# Exploring an antibody interface with a stress-response A/B barrel protein

The starting design is an antibody Fv whose heavy and light chains sit across a largely helical face of its target, a stress-response A/B barrel domain-containing protein from Nautiliaceae. All structures here are model-generated, and the binding effects are predicted from them, not measured.

Target sequence: MIKHVVIFKTQKNAPLNEFKKRIEDLKIYIKEIKSIEVGIDIRFDKNPSDFCVITKVENIKDLEIYATHPKHLEVIEFIKPYIKERCVVDYEK

Starting design: VH: EVQLLESGGGLVQPGGSLRLSCAASGFDPYLPLMSWVRQAPGKGLEWVSAISTSTGSTYYADSVKGRFTISRDNSKNTLYLQMNSLRAEDTAVYYCAKGASYLKYWGQGTLVTVSS VL: QSALTQPASVSGSPGQSITISCTGTSSDVDEYNYVSWYQQHPGKAPKLMIYFDSKRASGVSNRFSGSKSGNTASLTISGLQAEDEADYYCSSYPVYEFRYVFGGGTKLTVL

In silico complex, binder last:
Amino acid sequence: MIKHVVIFKTQKNAPLNEFKKRIEDLKIYIKEIKSIEVGIDIRFDKNPSDFCVITKVENIKDLEIYATHPKHLEVIEFIKPYIKERCVVDYEK
Amino acid sequence: EVQLLESGGGLVQPGGSLRLSCAASGFDPYLPLMSWVRQAPGKGLEWVSAISTSTGSTYYADSVKGRFTISRDNSKNTLYLQMNSLRAEDTAVYYCAKGASYLKYWGQGTLVTVSS
Amino acid sequence: QSALTQPASVSGSPGQSITISCTGTSSDVDEYNYVSWYQQHPGKAPKLMIYFDSKRASGVSNRFSGSKSGNTASLTISGLQAEDEADYYCSSYPVYEFRYVFGGGTKLTVL
């Protein structure tokens, strides 16, 4: 199993709940997603990130399918104008 | 903005080898594939190879499998294409491109001529 | 042969509209395998014009539009201008096949 974890900082007016809905709905269209979760920051520390996405897939081939899947790319086009920073880590579990 | 600049093209004899480079500047994390696309003189576009910047996986057109190797040096943000056992039909302008299901950024190309 | 079929050439007069077709198999062009379109002037690199079947790339004139019906994508250029004279390529990336597929190209002549 591979965990794909992405942390985002956004513009202040980003519609984070709409991001959460659209991202989590990807599981409906992309069978290779074992699980997907969006966390929205609740602590508001001194320089917090705004949301994260945690995606679990079986293997590297499925991660590639996820990364290039048309439904995922459509969601990226919706989110991308609001993103200031992106950090990513991929690991096996 | 991403900018791509190819280099390393030239004249080579059949059976020879050549290594192409594509220097990338800028970063677009949402475009996971870097590709080589070639165009023979007077012909159309032909996809050659891709490497995923998200997974490191490599992909090849059947026409080049076993002869060409795509690789990437992350520290230099540079894409490579090692071309071995070159044939006359490999003569083309080779473009570096970056994208996803579509190729958004293109270099200006580098000419490879395979001739005796 | 290319996996995507385009007419070899099309022509039109200034101010007219023209349409370039791109037909593939269901595995190359369908509901989920989106088509992109590239313009190439002589001696220049290809330029992305349309992606996701119908979305214009940044800076592309609204005279360019794309559509798809069944296994056929179409590029329409309205208000044809001399500068539109170029080669046009369609492409798809079937996500489970990990390869780009190009059409053979269409030479557009503006008369």
């Amino acid at each position: 199993m591979i965990k794909h974890v992405v942390i985002f900082k956004t513009q202040k007016n980003a519609p984070l709940n709409e991001f959460k809905k659209r991202i989590e709905d990807l599981k409906i269209y992309i069978k290779e997603i074992k699980s997907i979760e969006v966390g929205i920051d609740i602590r508001f520390d001194k320089n917090p990130s705004d949301f994260c996405v945690i995606t679990k897939v079986e293997n590297i081939k499925d991660l590639e399918i996820y990364a290039t899947h048309p439904k995922h790319l459509e969601v990226i086009e919706f989110i991308k104008p609001y993103i200031k920073e992106r950090c990513v880590v991929d690991y096996e579990k | 903005e991403v900018q791509l600049l190819e280099s390393g093209g030239g004249l080579v004899q059949p059976g020879g080898s050549l290594r192409l480079s594509c220097a990338a500047s800028g970063f677009d994390p949402y475009l996971p594939l870097m590709s080589w696309v070639r165009q023979a003189p007077g012909k159309g576009l032909e996809w050659v190879s891709a490497i995923s910047t998200s997974t490191g996986s490599t992909y090849y057109a059947d026409s080049v499998k076993g002869r060409f190797t795509i690789s990437r040096d992350n520290s230099k943000n540079t894409l490579y294409l090692q071309m071995n056992s070159l044939r006359a039909e490999d003569t083309a302008v080779y473009y570096c491109a970056k994208g996803a299901s579509y190729l958004k950024y293109w270099g200006q190309g580098t000419l490879v001529t395979v001739s005796s | 042969q290319s996996a995507l079929t385009q007419p070899a050439s099309v022509s039109g007069s200034p101010g007219q509209s023209i349409t370039i077709s791109c037909t593939g198999t269901s595995s190359d062009v369908d509901e989920y395998n989106y088509v992109s379109w590239y313009q190439q002037h002589p001696g220049k690199a290809p330029k992305l014009m349309i992606y996701f079947d119908s979305k214009r790339a940044s800076g592309v004139s609204n005279r360019f539009s794309g559509s798809k019906s069944g296994n056929t994508a179409s590029l329409t250029i309205s208000g044809l201008q001399a500068e539109d004279e170029a080669d046009y390529y369609c492409s798809s990336y079937p996500v489970y096949e990990f390869r780009y597929v190009f059409g053979g190209g269409t030479k557009l002549t503006v008369l």

H: marks the binder's heavy chain and L: its light chain; residues without a prefix belong to the target. Numbering runs sequentially along each chain, not by an antibody scheme.

CDR-H1 lies against target I76, K80 and R86, while CDR-H2 gathers around E64 and CDR-H3 reaches L73 and E77. On the light chain, CDR-L1 meets P70, K71 and E74, CDR-L2 meets L73, E74 and E77, and CDR-L3 covers the surface around I65.

## H:S52->V

Is H:S52->V likely to make the binder stickier toward the target?

Prediction: No, likely less sticky.

This CDR-H2 serine hydrogen-bonds to target E64. Valine touches the glutamate but has no hydroxyl to offer it. H:S57 and H:Y59 pick up hydrogen bonds to E64, apparently without making up the loss, and H:T55 loses contact with L63. The starting design remains the current lead.

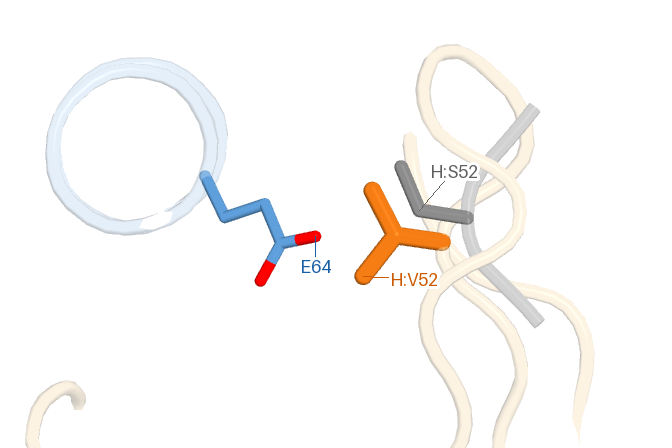
H:S52->V beside target E64, with the old side chain gray, the new one orange and the target's residues blue. These views use one predicted model apiece and draw its polar contacts as dashes; some don't hold up in repeat predictions, and the text doesn't count them.

## H:Y30->F

Is binding better after H:Y30->F, or not?

Prediction: Better, yes.

The CDR-H1 tyrosine rests against target I76, K80 and R86. Phenylalanine keeps these neighbors and adds F8 and I83. Removing the hydroxyl probably lets the ring settle into this hydrophobic patch without burying a polar group. This variant becomes the current lead.

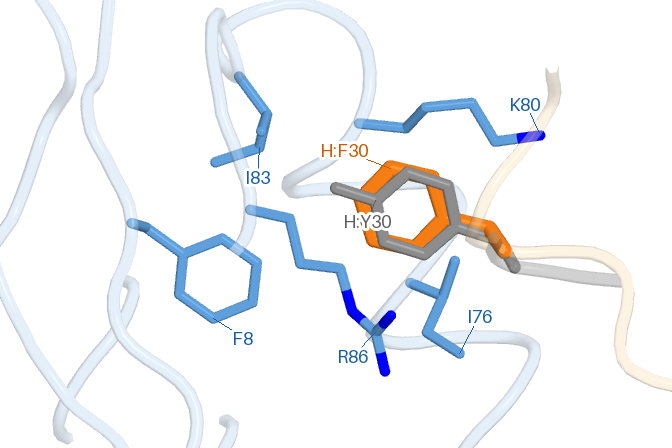
H:Y30->F among target F8, I76, K80, I83 and R86.

## H:P29->F

How would you rate H:P29->F: helps, hurts, or neutral?

Prediction: It helps.

Both residues touch target R86 from CDR-H1, so the contacts alone do not explain the gain. An aromatic ring may offer the arginine a broader surface, or removing proline may relax the loop. The replacement joins H:F30 in the current lead.

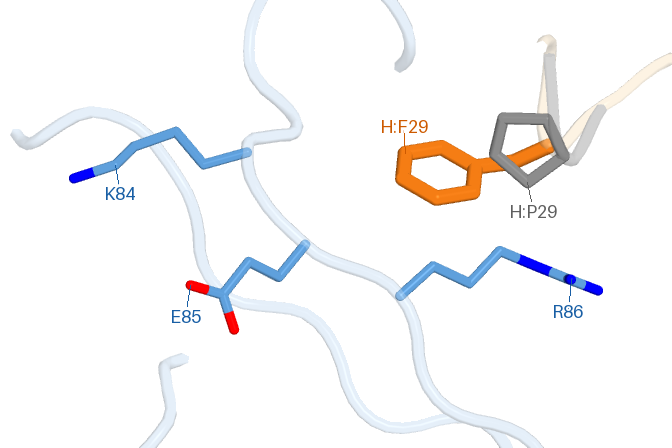
H:P29->F near target K84, E85 and R86.

## H:S52->R

Should we expect a stickier binder from H:S52->R?

Prediction: No, probably a less sticky one.

Arginine might seem a natural partner for target E64, but no salt bridge forms. It lies along that residue and hydrogen-bonds to its backbone and to T68. As with valine, H:S57 gains a bond to E64 and H:T55 loses L63. Both results suggest that a small hydroxyl side chain fits best, and H:S52 stays.

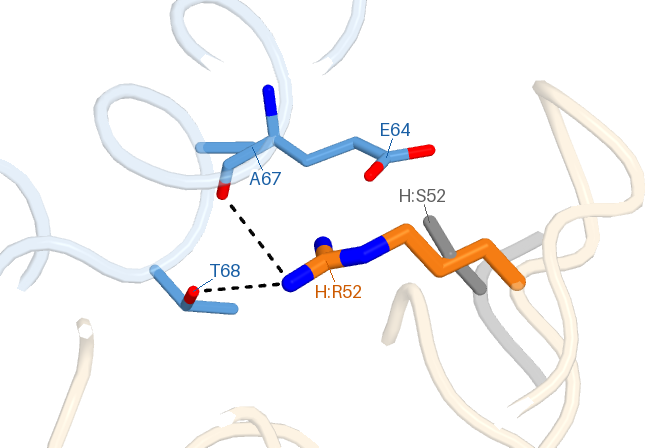
H:S52->R with target E64, A67 and T68.

## L:Y32->W

Does binding improve after L:Y32->W, or not?

Prediction: No better; about unchanged.

The CDR-L1 tyrosine leans on target K71, and tryptophan does the same. The larger ring finds no new partner, which may be why it adds nothing. The current lead keeps tyrosine.

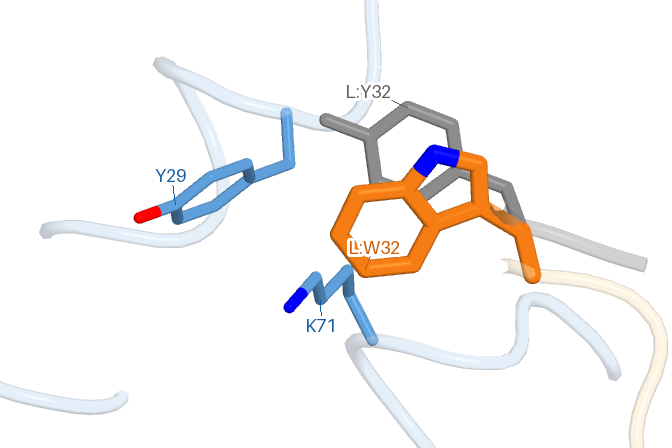
L:Y32->W near target Y29 and K71.

## L:F98->W

Does L:F98->W help, hurt, or make no difference?

Prediction: It hurts badly.

In CDR-L3, either ring contacts target K61, E64 and I65, so the loss has no obvious source in the contacts. Perhaps the bulkier indole fits poorly against the helix, or its polar NH goes unsatisfied. Phenylalanine stays.

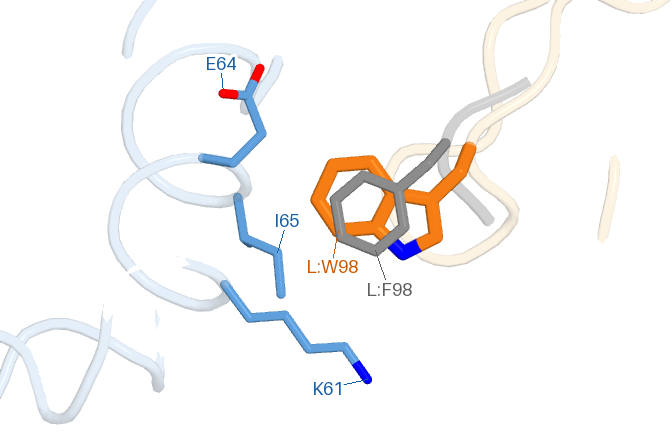
L:F98->W against target K61, E64 and I65.

## L:Y32->E

Is L:Y32->E likely to tighten the binder's grip?

Prediction: No, the grip is likely about the same.

Glutamate could in principle pair with target K71, but it loses that contact and only grazes P70. Since neither enlarging nor removing the ring matters much, this position seems to contribute little. The current lead is unchanged.

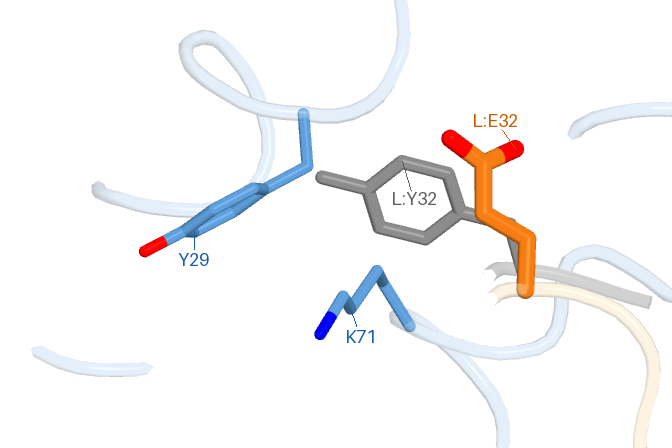
L:Y32->E near target Y29 and K71.

## L:Y51->P and L:F52->R

Is binding better with L:Y51->P and L:F52->R together, or not?

Prediction: It is far worse.

The framework residue L:Y51 touches and hydrogen-bonds to target E77, while L:F52 in CDR-L2 covers L73, E74 and E77. Proline makes no lasting contact, arginine only brushes the glutamates, and the salt bridge from L:K55 to E77 disappears. Lost packing and a backbone disturbed by proline are both plausible causes, but this variant cannot separate them. Neither replacement is kept.

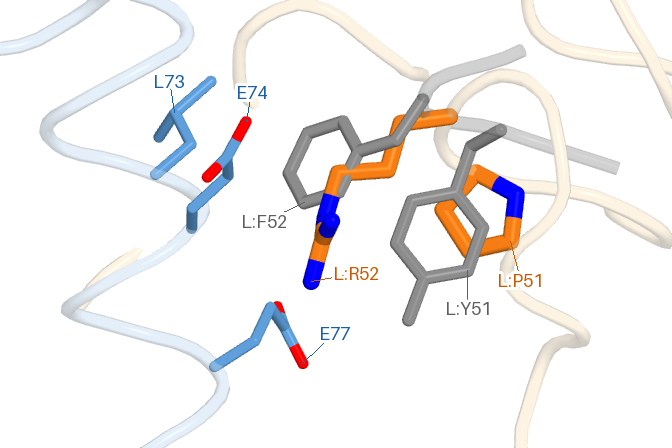
L:Y51->P and L:F52->R beside target L73, E74 and E77.

## H:F30->D and H:Y102->R

How would you rate H:F30->D with H:Y102->R: helpful, harmful, or neutral?

Prediction: Very harmful.

Aspartate forms a salt bridge with target K80, but gives up F8, I83 and R86 and sits near the like-charged E77. In CDR-H3, arginine trades tyrosine's hydrogen bond to E77 for a salt bridge. Elsewhere, H:A100 loses L73, while H:F29 gains I76 and K80.

The new charge pairs probably cannot repay the lost hydrophobic contact, though neither replacement is tested alone. Both are dropped.

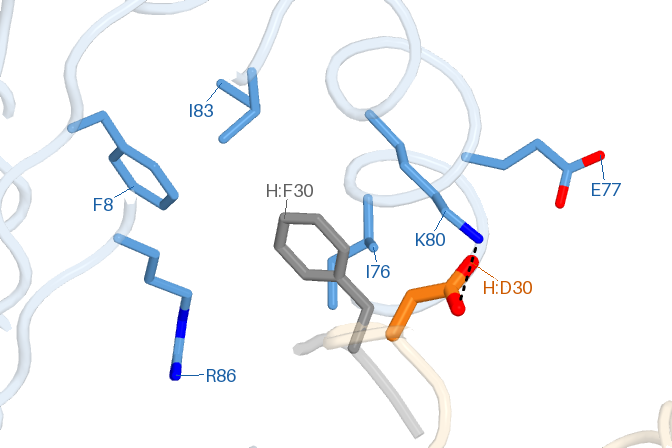
H:F30->D among target F8, I76, E77, K80, I83 and R86.

## H:A100->Y

Is the binder likely to be stickier with H:A100->Y?

Prediction: No, likely much less sticky.

This CDR-H3 alanine touches target L73. Tyrosine keeps that contact, adds A67 and T68, and hydrogen-bonds to the A67 backbone. These gains do not explain the result; one possibility is that a large ring crowds the middle of the interface. Alanine stays.

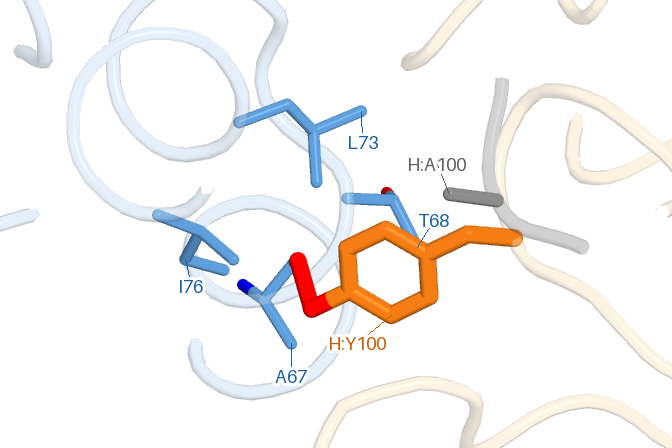
H:A100->Y with target A67, T68, L73 and I76.

## H:S54->T and H:Y59->F

Does binding improve after H:S54->T and H:Y59->F, or not?

Prediction: It improves.

Both sit in CDR-H2. Serine only skims target A67 and D90, whereas threonine, with its extra methyl group, nestles against L63 and A67. The ring at H:59 touches E64 with or without its hydroxyl. Threonine's packing is the more visible change, but the credit belongs to the pair, and both enter the current lead.

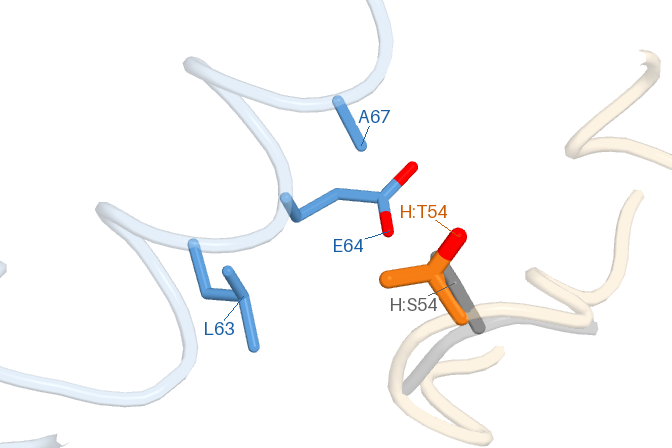
H:S54->T beside target L63, E64 and A67.

## H:F59->L

Does H:F59->L help, hurt, or leave things as they are?

Prediction: It hurts.

Phenylalanine lies against target E64, while leucine holds no consistent contact with the target. The shorter side chain probably cannot span the gap. The current lead keeps H:F59.

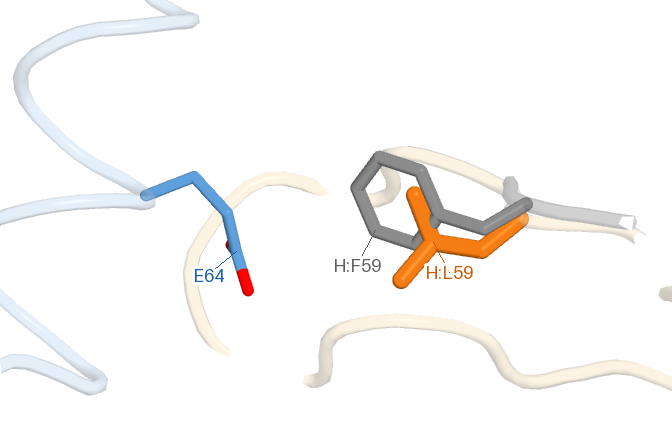
H:F59->L near target E64.

## L:F52->K

Is L:F52->K likely to make the binder hold on more tightly?

Prediction: No, likely far less tightly.

Lysine gives up the ring's contact with target L73 and scarcely reaches E74 and E77. Target E77 also loses its hydrogen bond from L:Y51 and its salt bridge with L:K55. Despite the acidic neighbors, a positive charge appears to be a poor substitute for nonpolar packing here. The replacement is dropped.

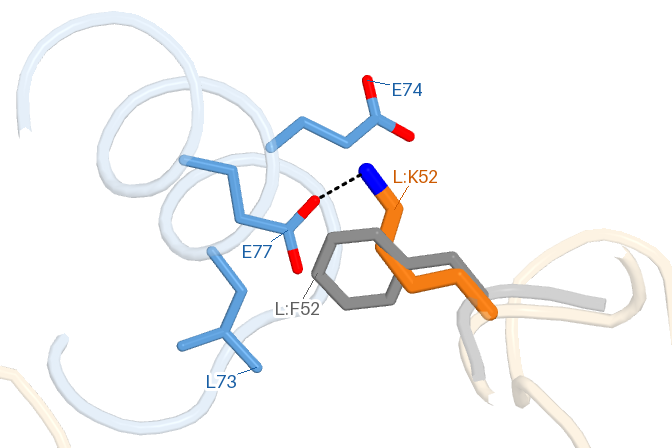
L:F52->K beside target L73, E74 and E77.

## L:F52->L

Is binding better after L:F52->L, or not?

Prediction: Not better; about the same.

Leucine keeps target L73 but lets go of E74 and E77. The L:K55 salt bridge is lost again, while the L:Y51 hydrogen bond survives. Farther away, H:F29 gains contacts with I83 and K84 and a backbone hydrogen bond to R86, which may offset some loss.

The contrast with lysine suggests that covering L73 and preserving the tyrosine's bond matter more than the salt bridge. The current lead retains phenylalanine.

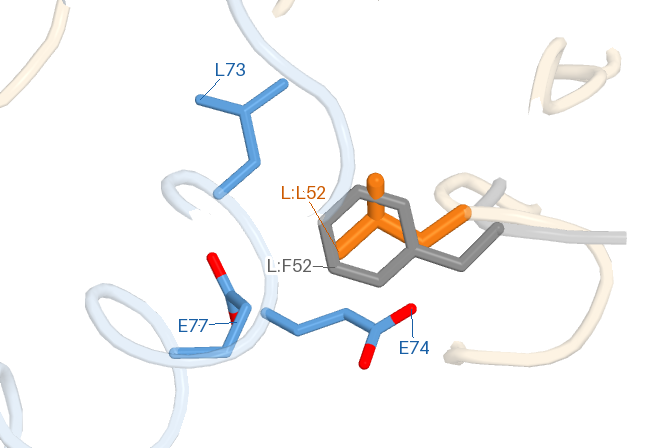
L:F52->L beside target L73, E74 and E77.

## L:K55->R

How would you rate L:K55->R: helps, hurts, or neutral?

Prediction: Roughly neutral.

The CDR-L2 lysine forms a salt bridge with target E77, whereas arginine makes only glancing contact. Elsewhere, H:F29 picks up I83. Once more the bridge seems dispensable, but the replacement brings no advantage and lysine stays.

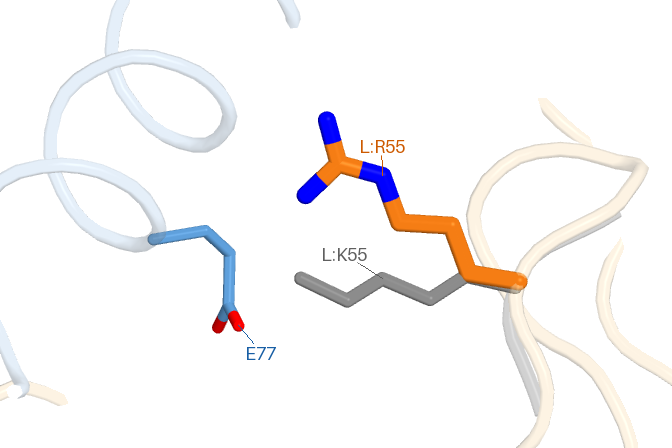
L:K55->R near target E77.

## The resulting design

The best design overall carries H:P29->F, H:Y30->F, H:S54->T and H:Y59->F. It is predicted to bind far better than the start, and its interface is modelled with confidence.

Final design: VH: EVQLLESGGGLVQPGGSLRLSCAASGFDFFLPLMSWVRQAPGKGLEWVSAISTTTGSTFYADSVKGRFTISRDNSKNTLYLQMNSLRAEDTAVYYCAKGASYLKYWGQGTLVTVSS VL: QSALTQPASVSGSPGQSITISCTGTSSDVDEYNYVSWYQQHPGKAPKLMIYFDSKRASGVSNRFSGSKSGNTASLTISGLQAEDEADYYCSSYPVYEFRYVFGGGTKLTVL

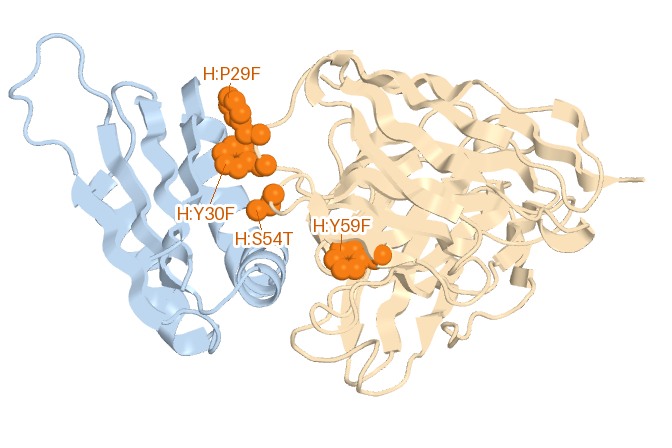
The whole final complex, with the target pale blue, the binder pale orange and the side chains that differ from the start as orange spheres.

## What this target wants from a binder

The predictions favor nonpolar rings in CDR-H1: phenylalanine at H:30 for the patch formed by target F8, I76 and I83, and another at H:29 against R86. Around target E64, they favor a small hydrogen-bonding serine at H:52 and a ring at H:59, with H:F59 and H:T54 beneficial as a pair.

Near target L73, they favor a small H:A100 and a hydrophobic residue at L:52, either phenylalanine or leucine. The hydrogen bond from L:Y51 to E77 appears worth preserving, as does L:F98 against K61, E64 and I65. L:32 and L:55 tolerate the replacements tried.

The predictions discourage extra bulk at H:52, H:100 and L:98, and trading hydrophobic contacts for charges. Although this face is rich in glutamate and lysine, no variant that introduces a charge improves predicted binding. The computed gains come with well-fitted nonpolar surface added around the existing hydrogen bonds.